The target was a Tox-PAAR-like domain-containing protein from Alphaproteobacteria, possibly just one domain of it.

Target sequence: MSHSAARYTDKNNAIVCLSPDVCLTPRGSKDVAVPYMILSKLEASERTVKNVSFGGDEAFTMNSRTSTVTGNEAGTSGGVQSGVNTGWCRPQSNKTSFFVNGHQVIQDNCLHEMNCSGPDGSSNTLGKLMFVDTDGRGRDG

Starting minibinder sequence: QKKYLFIKITAEYNGEPFINYWDAKKDTEKDAKEDIDLIIKIQKKLKKDLDITILDIEFVYLQ

Predicted structure:
């Protein structure tokens, strides 16, 4: 099934974790491991391809990143793997024949590394970018 | 007078229940409904790939 390119301001796209984001969370004098549901919307800023747009929005590619996740704010001692909370997400794998500036365009169901310590840093959990149906405007239109 | 709107997610991982509160980042349930609809739709699409079972999603107000 063919899917639209992911776009920066498309409110109907989000990255949601498949497994909980386990973060160390202060409890009294100790940190405890707490599971968090997290998501990252493509509205979260960092786009590495800014000179190409679809329907007025910047393209999101294998080179693109989101700069933050929502949901693990209380995990202030950091992800057990990544050492951070509210961290970055990056695409992990994608299979498309559609390229922009030499990078594959991200489509629905693309795996992402989530809550990473930087745009290319250590990952804490895996998630997927999902497109959901809109009121008739879920793609380039 | 002002309260902060959160989305309460009740979930389960490896048989262990947990509750998380997501900041809706909106002042009213009307404005946050698009976010709820998004979460529900994504939950349904991810159902067979999830290691997490999402048991409930609801609006809550916290101070």
């Amino acid at each position: 099934m063919s899917h639209s390119a992911a776009r920066y301001t498309d409110k109907n796209n989000a990255i949601v974790c498949l497994s909980p984001d386990v973060c160390l969370t202060p409890r009294g004098s100790k940190d405890v491991a707490v599971p968090y549901m997290i998501l990252s919307k493509l509205e979260a800023s960092e786009r590495t391809v800014k000179n190409v747009s679809f329907g007025g929005d910047e393209a999101f590619t294998m080179n693109s990143r989101t700069s933050t996740v929502t949901g693990n704010e209380a995990g202030t001692s950091g992800g057990v793997q990544s050492g951070v909370n509210t961290g970055w997400c990056r695409p992990q794998s994608n299979k498309t024949s559609f390229f922009v500036n030499g990078h594959q365009v991200i489509q629905d169901n693309c795996l992402h590394e989530m809550n990473c310590s930087g745009p290319d840093g250590s990952s804490n959990t895996l998630g997927k970018l999902m497109f959901v149906d809109t009121d008739g405007r879920g793609r380039d239109g | 007078q002002k309260k902060y709107l959160f989305i309460k997610i009740t979930a389960e991982y490896n048989g262990e229940p947990f509750i998380n509160y997501w900041d809706a980042k909106k002042d009213t349930e009307k404005d946050a409904k698009e976010d709820i609809d998004l979460i529900i739709k994504i939950q349904k699409k991810l159902k067979k790939d999830l290691d997490i079972t999402i048991l409930d999603i609801e609006f809550v107000y916290l101070q």

All structures and outcomes here came from computational prediction, not measurement, and real binding may differ.

## Candidate 1: F18Y, L38V and D51E

Carrying F18Y, L38V and D51E, the binder was predicted to be far weaker than the starting design, which remained the template (the best design so far). In the template, binder F18 lay against target P20, P35 and M37, and binder L38 touched target V132. Binder D51 hydrogen-bonded to target S19 and, backbone to backbone, to target L18. The candidate had no reliable placement on the target, and no single mutation could be blamed.

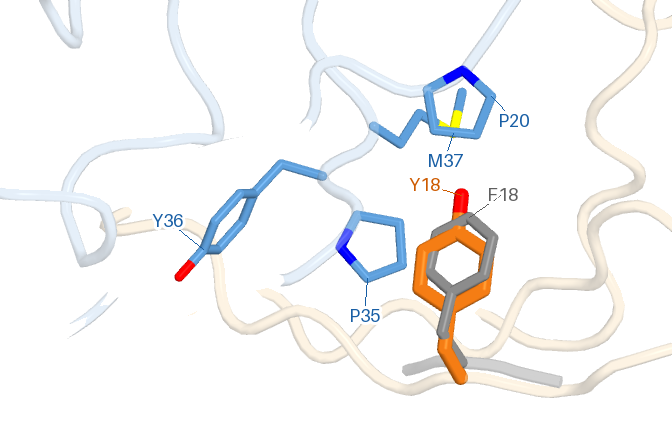
F18Y near target P20, P35, Y36 and M37, with the old side chain gray, the new one orange and target residues blue. The close-ups each come from a single predicted structure, whose polar contacts are dashed; the text follows the consensus of the predictions, so the two can differ.

## Candidate 2: N20M, K45I and I52F

The predicted binding verdict on N20M, K45I and I52F was much worse, and the set was dropped. Binder N20 had hydrogen-bonded to the backbone of target P35 and M37, binder K45 had formed a salt bridge with target D108, and binder I52 had rested on target L18, S19, P20 and M37. No dependable complex emerged. Losing the polar side chains at 20 and 45 was a plausible cause, though neither change was tested alone.

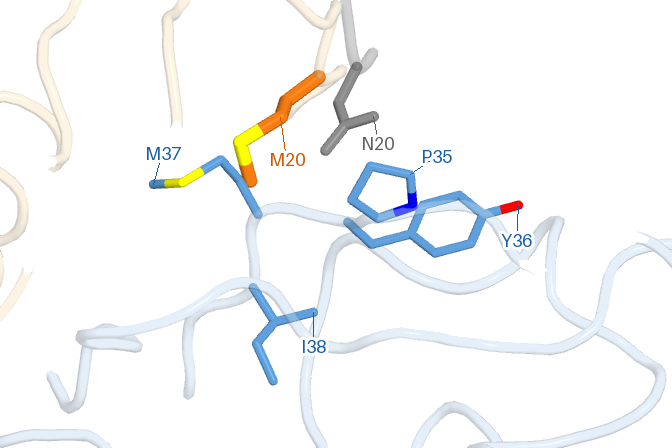
N20M, laid onto the template's pose, beside target P35, Y36, M37 and I38.

## Candidate 3: F18W

With F18W included, the binder was expected to fall far short of the template, which was kept. Binder F18, on the second strand, had met target P20, P35 and M37, whereas the tryptophan variant found no convincing pose. Aromatic rings often stack well against proline, but this site may have needed the particular size and shape of phenylalanine.

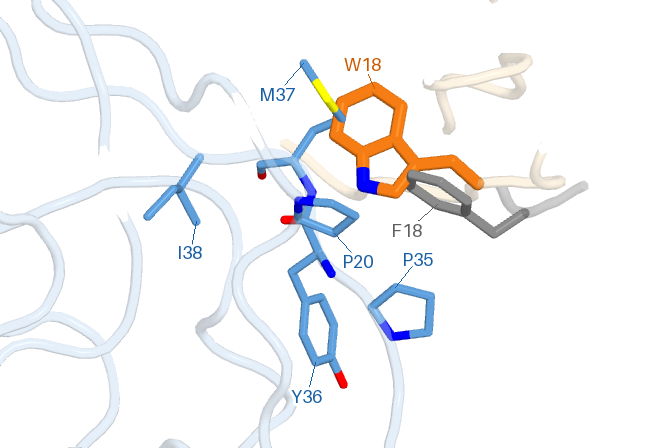
F18W, laid onto the template's pose, among target P20, P35, Y36 and M37.

## Candidate 4: L38F

The binder carrying L38F greatly underperformed the template in predicted binding and was set aside. Binder L38, on the helix, had touched target V132. Phenylalanine kept the position hydrophobic, yet the candidate could not be placed with confidence. The contacts did not explain why the ring failed in this sequence.

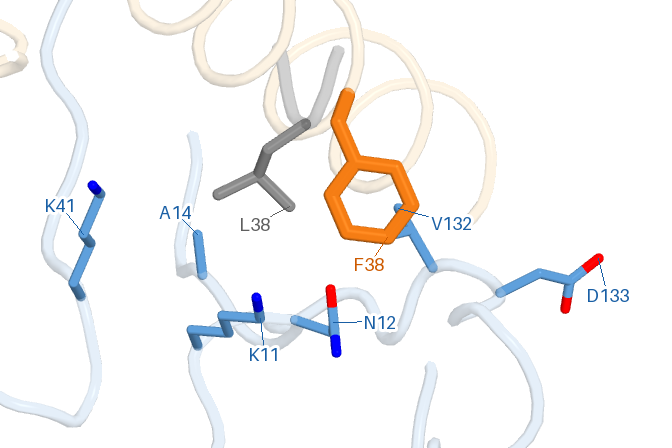
L38F, laid onto the template's pose, near target N12, A14, K41 and V132.

## Candidate 5: I52F

I52F was predicted to favor complex formation strongly, and this candidate became the template. Binder I52, in the loop after the helix, had lain against target L18, S19, P20 and M37. Phenylalanine kept those neighbors and also reached target C17, suggesting that a broad, flat ring covered the patch better. The gain came even though binder F18 lost touch with target M37, and binder L46 with target L18 and K128. It also pointed to N20M, K45I or their combination with this ring as the trouble in candidate 2.

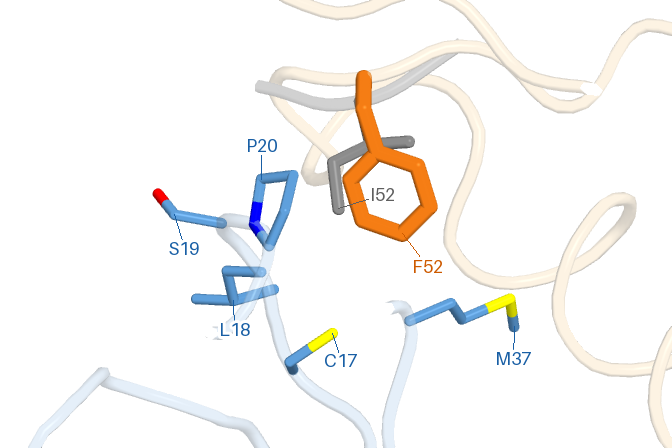
I52F against target C17, L18, S19, P20 and M37.

## Candidate 6: Q43F

Carrying Q43F, the binder was probably a much weaker partner than the template, so glutamine stayed. Binder Q43, on the helix, had made no consistent contact with the target. The new ring reached target V16, but the binder shifted. Binder Y13 and F18 picked up target M37, while binder I9 lost it, F18 left target P20, and binder N20 lost its hydrogen bond to the backbone of target P35. The added contact apparently cost the strands their original fit.

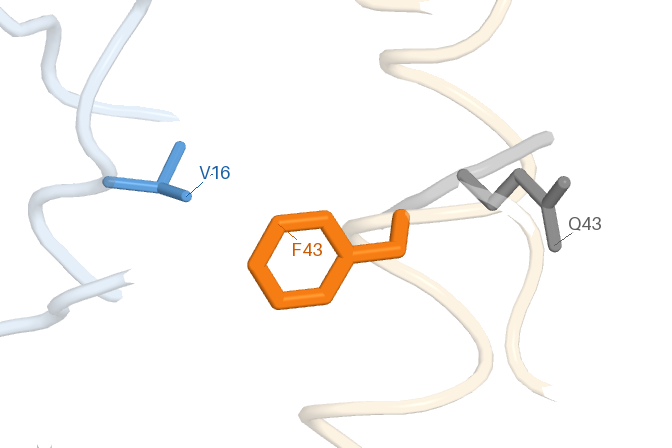
Q43F beside target V16.

## Candidate 7: L38F, K45R and D51S

For L38F, K45R and D51S together, the computed binding verdict was a clear improvement, and all three joined F52 in the new template. Where binder L38 had touched only target V132, F38 nestled among target A14, L39, M130 and V132. Binder R45 preserved the lysine's salt bridge with target D108, its contact with M130 and its hydrogen bond to the F131 backbone. Binder S51 kept the aspartate's bonds to target L18 and S19 and added a hydrogen bond to the L18 backbone. Elsewhere, binder I42 gained target M37, and binder D35 lost its salt bridge with target K41.

The credit belonged to the set. Since L38F had fared badly in candidate 4, its value seemed to depend on the accompanying mutations, on F52, or on both.

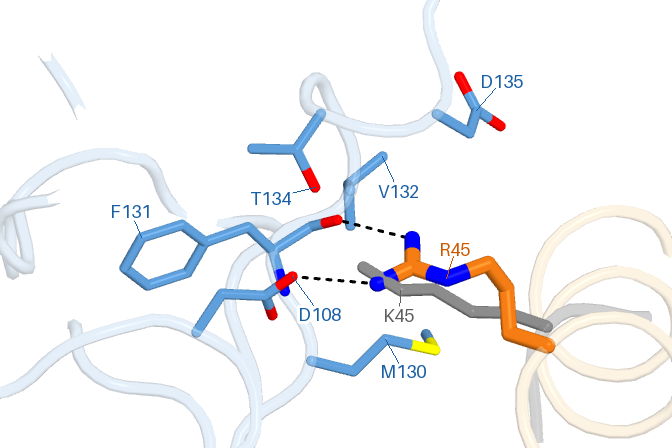
K45R near target D108, M130, F131 and V132.

## Candidate 8: F18W, W22H and S51T

As long as F18W, W22H and S51T were included, the binder was predicted to trail the template badly, and none was retained. Binder F18 had covered target P20 and P35, and binder S51 had bonded to target L18 and S19. Binder W22 had hydrogen-bonded to the backbone of target M37 while lying against M37, L39 and G71. No trustworthy pose remained. Histidine offered less nonpolar surface and threonine added a branch, but their effects could not be separated from that of F18W.

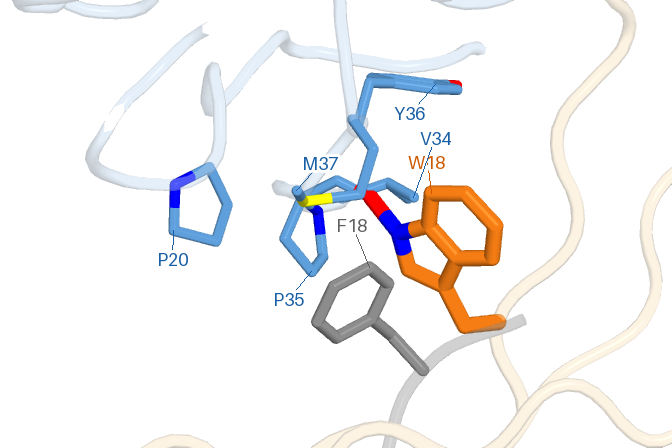
F18W near target P20, V34, P35, Y36 and M37.

## Candidate 9: F18W

With F18W alone, the binder again fell far below the template in predicted binding and was discarded. The fit of binder F18 against target P20 and P35 gave way to an uncertain placement. Changes elsewhere had not made tryptophan acceptable, and this mutation could by itself have accounted for the result of candidate 8.

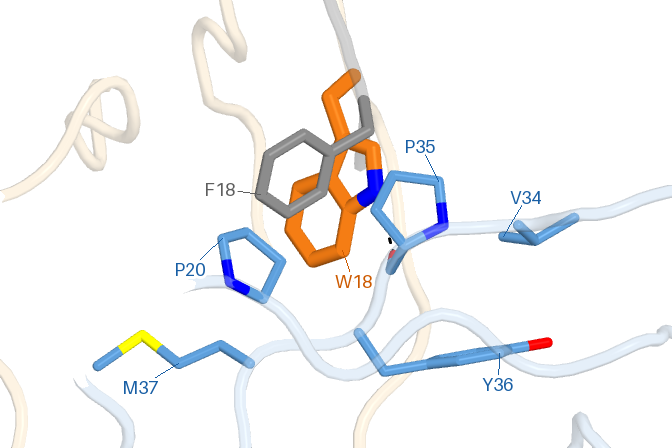
F18W on its own, beside target P20, V34, P35, Y36 and M37.

## Candidate 10: K41Q, R45I and F52L

K41Q, R45I and F52L together likely disfavored complex formation heavily, and the template stood. Binder K41 had touched target V132, binder R45 had paired with target D108, and binder F52 had spanned target C17 through P20 as well as M37. The candidate had no credible binding position. Isoleucine could not form the salt bridge and leucine lacked the ring, so either loss may have contributed.

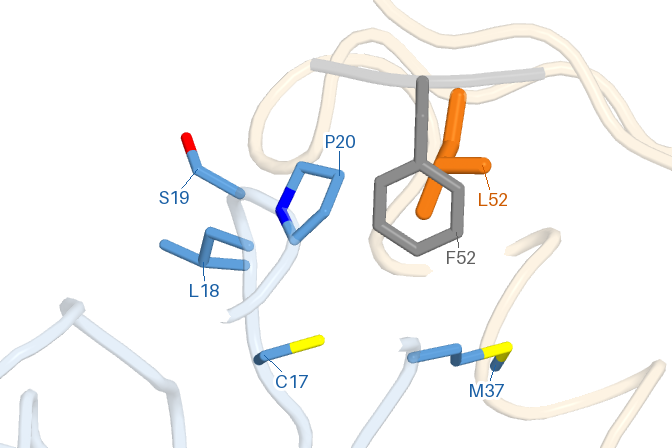
F52L, laid onto the template's pose, by target C17, L18, S19, P20 and M37.

## Candidate 11: W22F

Carrying W22F, the binder was expected to be far weaker than the template, so tryptophan was kept. Binder W22 had hydrogen-bonded to the backbone of target M37 and pressed against M37, L39 and G71. F22 touched only target T70 and G71, and the binder moved. Binder N20 lost its bond to the target P35 backbone, and binder F38 lost target L39. Tryptophan's large ring and its NH donor, which phenylalanine lacks, probably helped hold the strand in place.

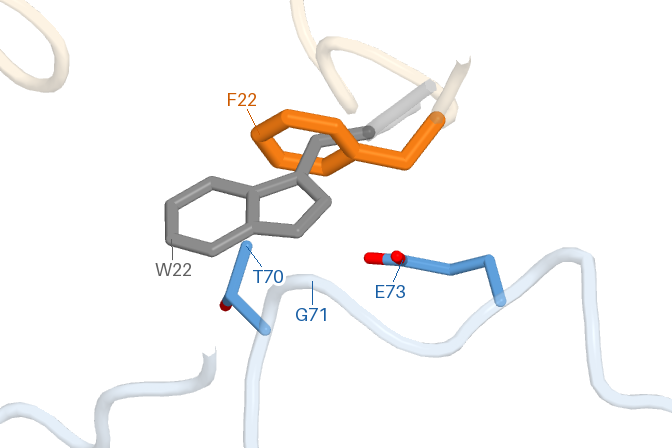
W22F, with the old binder laid onto the new pose, near target T70, G71 and E73.

## Candidate 12: L50R, S51D and F52Y

Predicted binding worsened sharply with L50R, S51D and F52Y, and the template's loop was left as it was. Binder L50 had leaned on target L18, binder S51 had bonded to target L18 and S19, and binder F52 had covered the stretch around them. No well-defined complex was found. Aspartate at 51 had been tolerated in earlier templates, so the charge at 50 or the hydroxyl at 52 seemed likelier causes, though neither was isolated.

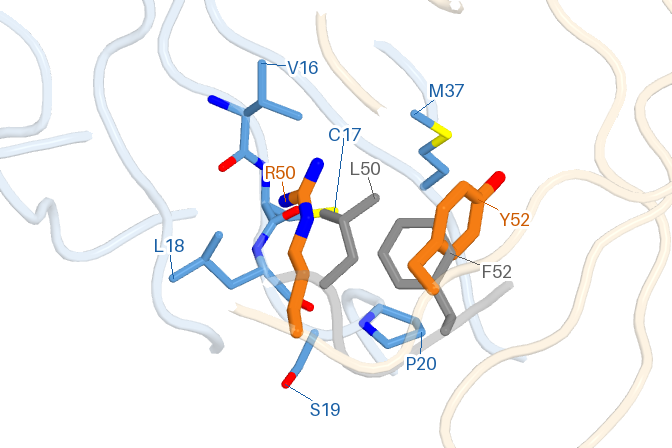
F52Y and L50R, laid onto the template's pose, near target V16, C17, L18, S19, P20 and M37.

## Candidate 13: L46H, S51A and F52I

With L46H, S51A and F52I included, the binder was expected to lag far behind the template and was not carried forward. Binder L46 had contacted target V16 and M130, whereas H46 kept M130, lost V16 and hydrogen-bonded to the target F131 backbone. Binder A51 lost the serine's hydrogen bonds and only grazed target L18. Binder I52 no longer reached target C17 or L18. The pose shifted, with binder F38 leaving target L39 and M130, and binder I42 leaving target M37. The histidine's new bond apparently could not offset a looser loop and helix.

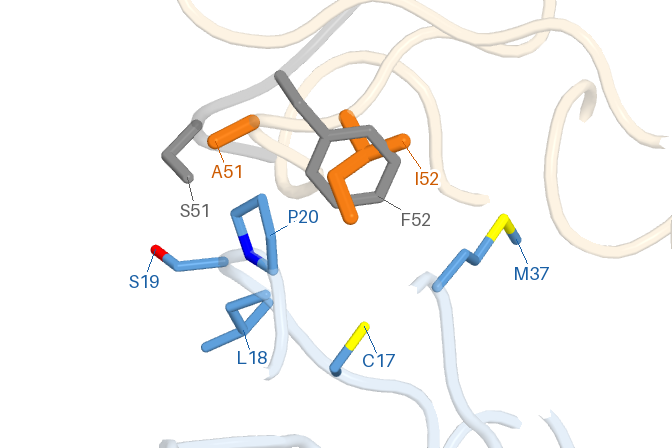
F52I and S51A beside target C17, L18, S19, P20 and M37.

## Candidate 14: F18S

The binder bearing F18S substantially underperformed the template in modelled binding and was rejected. Small, polar serine replaced the ring that had met target P20 and P35, and the binder's position became unclear. With the larger tryptophan also failing, this site appeared to need a closely matched nonpolar shape.

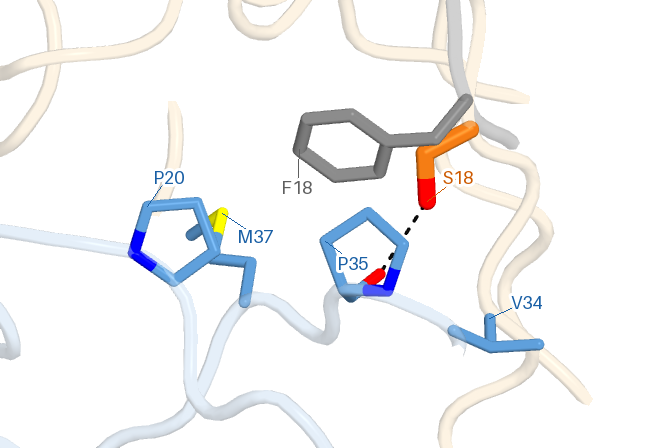
F18S near target P20, V34, P35 and M37.

## Candidate 15: D49E

D49E likely left complex formation about the same, so the template kept aspartate. Binder D49, at the end of the helix, had formed a salt bridge with target K128. Glutamate preserved it and also lay against the lysine. Either acid seemed able to reach this flexible partner, and the extra contact brought no evident benefit.

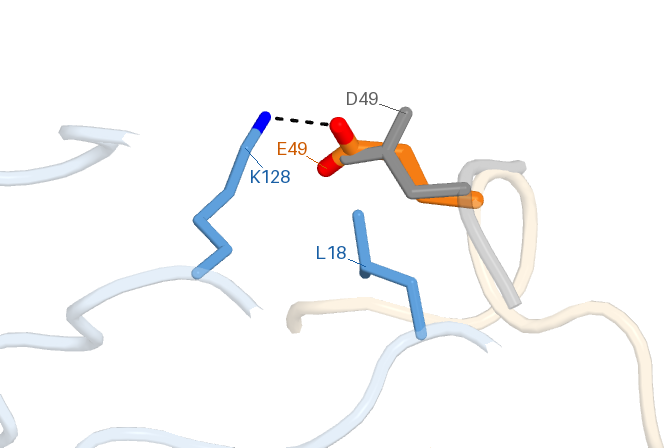
D49E near target L18 and K128.

## Candidate 16: F52P

Carrying F52P, the binder was probably much weaker than the template, which was retained. Proline still touched target L18, S19, P20 and M37, but lost the phenylalanine's contact with target C17. Binder Y13 gained target S19. Binder F38 gained target K41 but left L39 and M130, and binder I42 left target M37. A smaller residue with a constrained backbone may have unsettled the helix as well as the loop.

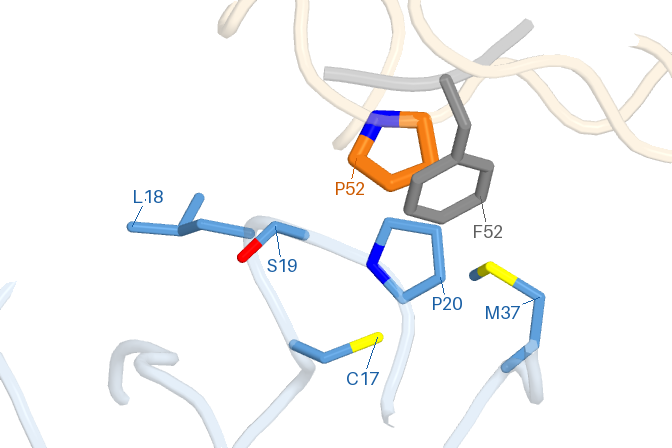
F52P against target C17, L18, S19, P20 and M37.

## Candidate 17: Q43F

On the current template, the predicted verdict for Q43F was again much poorer binding, and it was not adopted. Binder Q43 had no lasting target contact, while F43 reached target V16 and binder F18 regained target M37. However, binder F38 lost target L39 and M130, and binder I42 lost target M37. As in candidate 6, the extra ring seemed to disturb more useful contacts than it supplied.

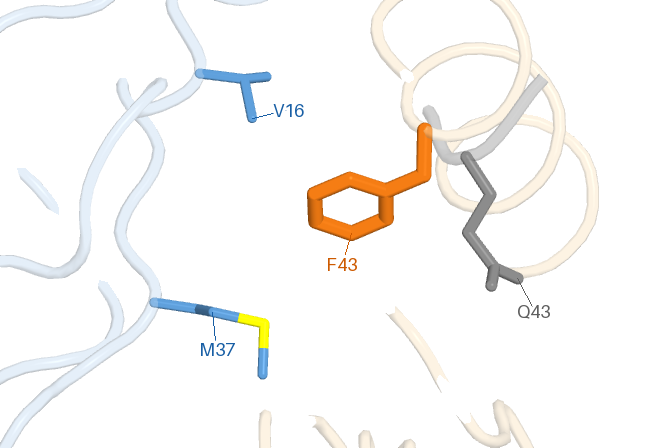
Q43F near target V16 and M37.

## The final design and the target's preferences

The best design overall was candidate 7, which differed from the start by L38F, K45R, D51S and I52F. It was predicted to bind far better than the starting design, with a confidently modelled interface.

Final sequence: QKKYLFIKITAEYNGEPFINYWDAKKDTEKDAKEDIDFIIKIQKRLKKDLSFTILDIEFVYLQ

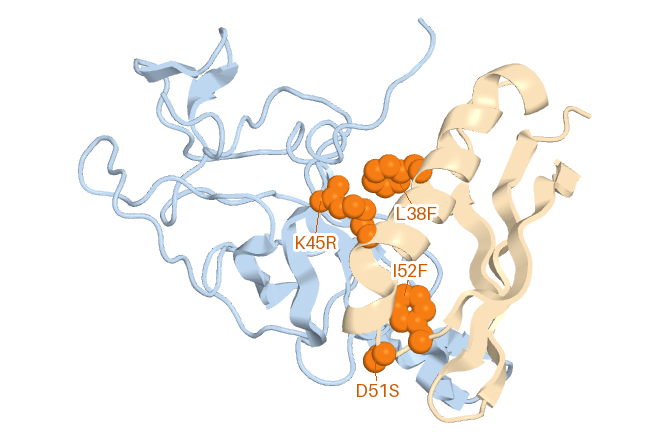
The whole final complex, with the target pale blue, the binder pale orange and the side chains that differ from the start as orange spheres.

On the binder's second strand, the predictions favored phenylalanine at 18 against target P20 and P35, and tryptophan at 22 for both nonpolar contact and a hydrogen bond to the target M37 backbone. N20 also bonded to the target backbone, though it was never changed alone.

On the helix, they favored hydrophobic residues at 38, 42 and 46 over the surface around target A14, V16, M130 and V132, with F38 succeeding only alongside R45, S51 and F52. The favored designs kept a positive side chain at 45 for target D108 and an acid at 49 for target K128, where aspartate and glutamate served about equally.

In the loop, the clearest predicted gain came from phenylalanine at 52, covering target C17 through P20 and M37. Beside it, the favored designs kept leucine at 50 and a short hydrogen-bonding side chain at 51.

The predictions argued against tryptophan or serine at binder position 18, phenylalanine at 22 or 43, and a return to isoleucine or a change to proline at 52. New contacts were best avoided when they displaced those already holding the strand, helix and loop on the target.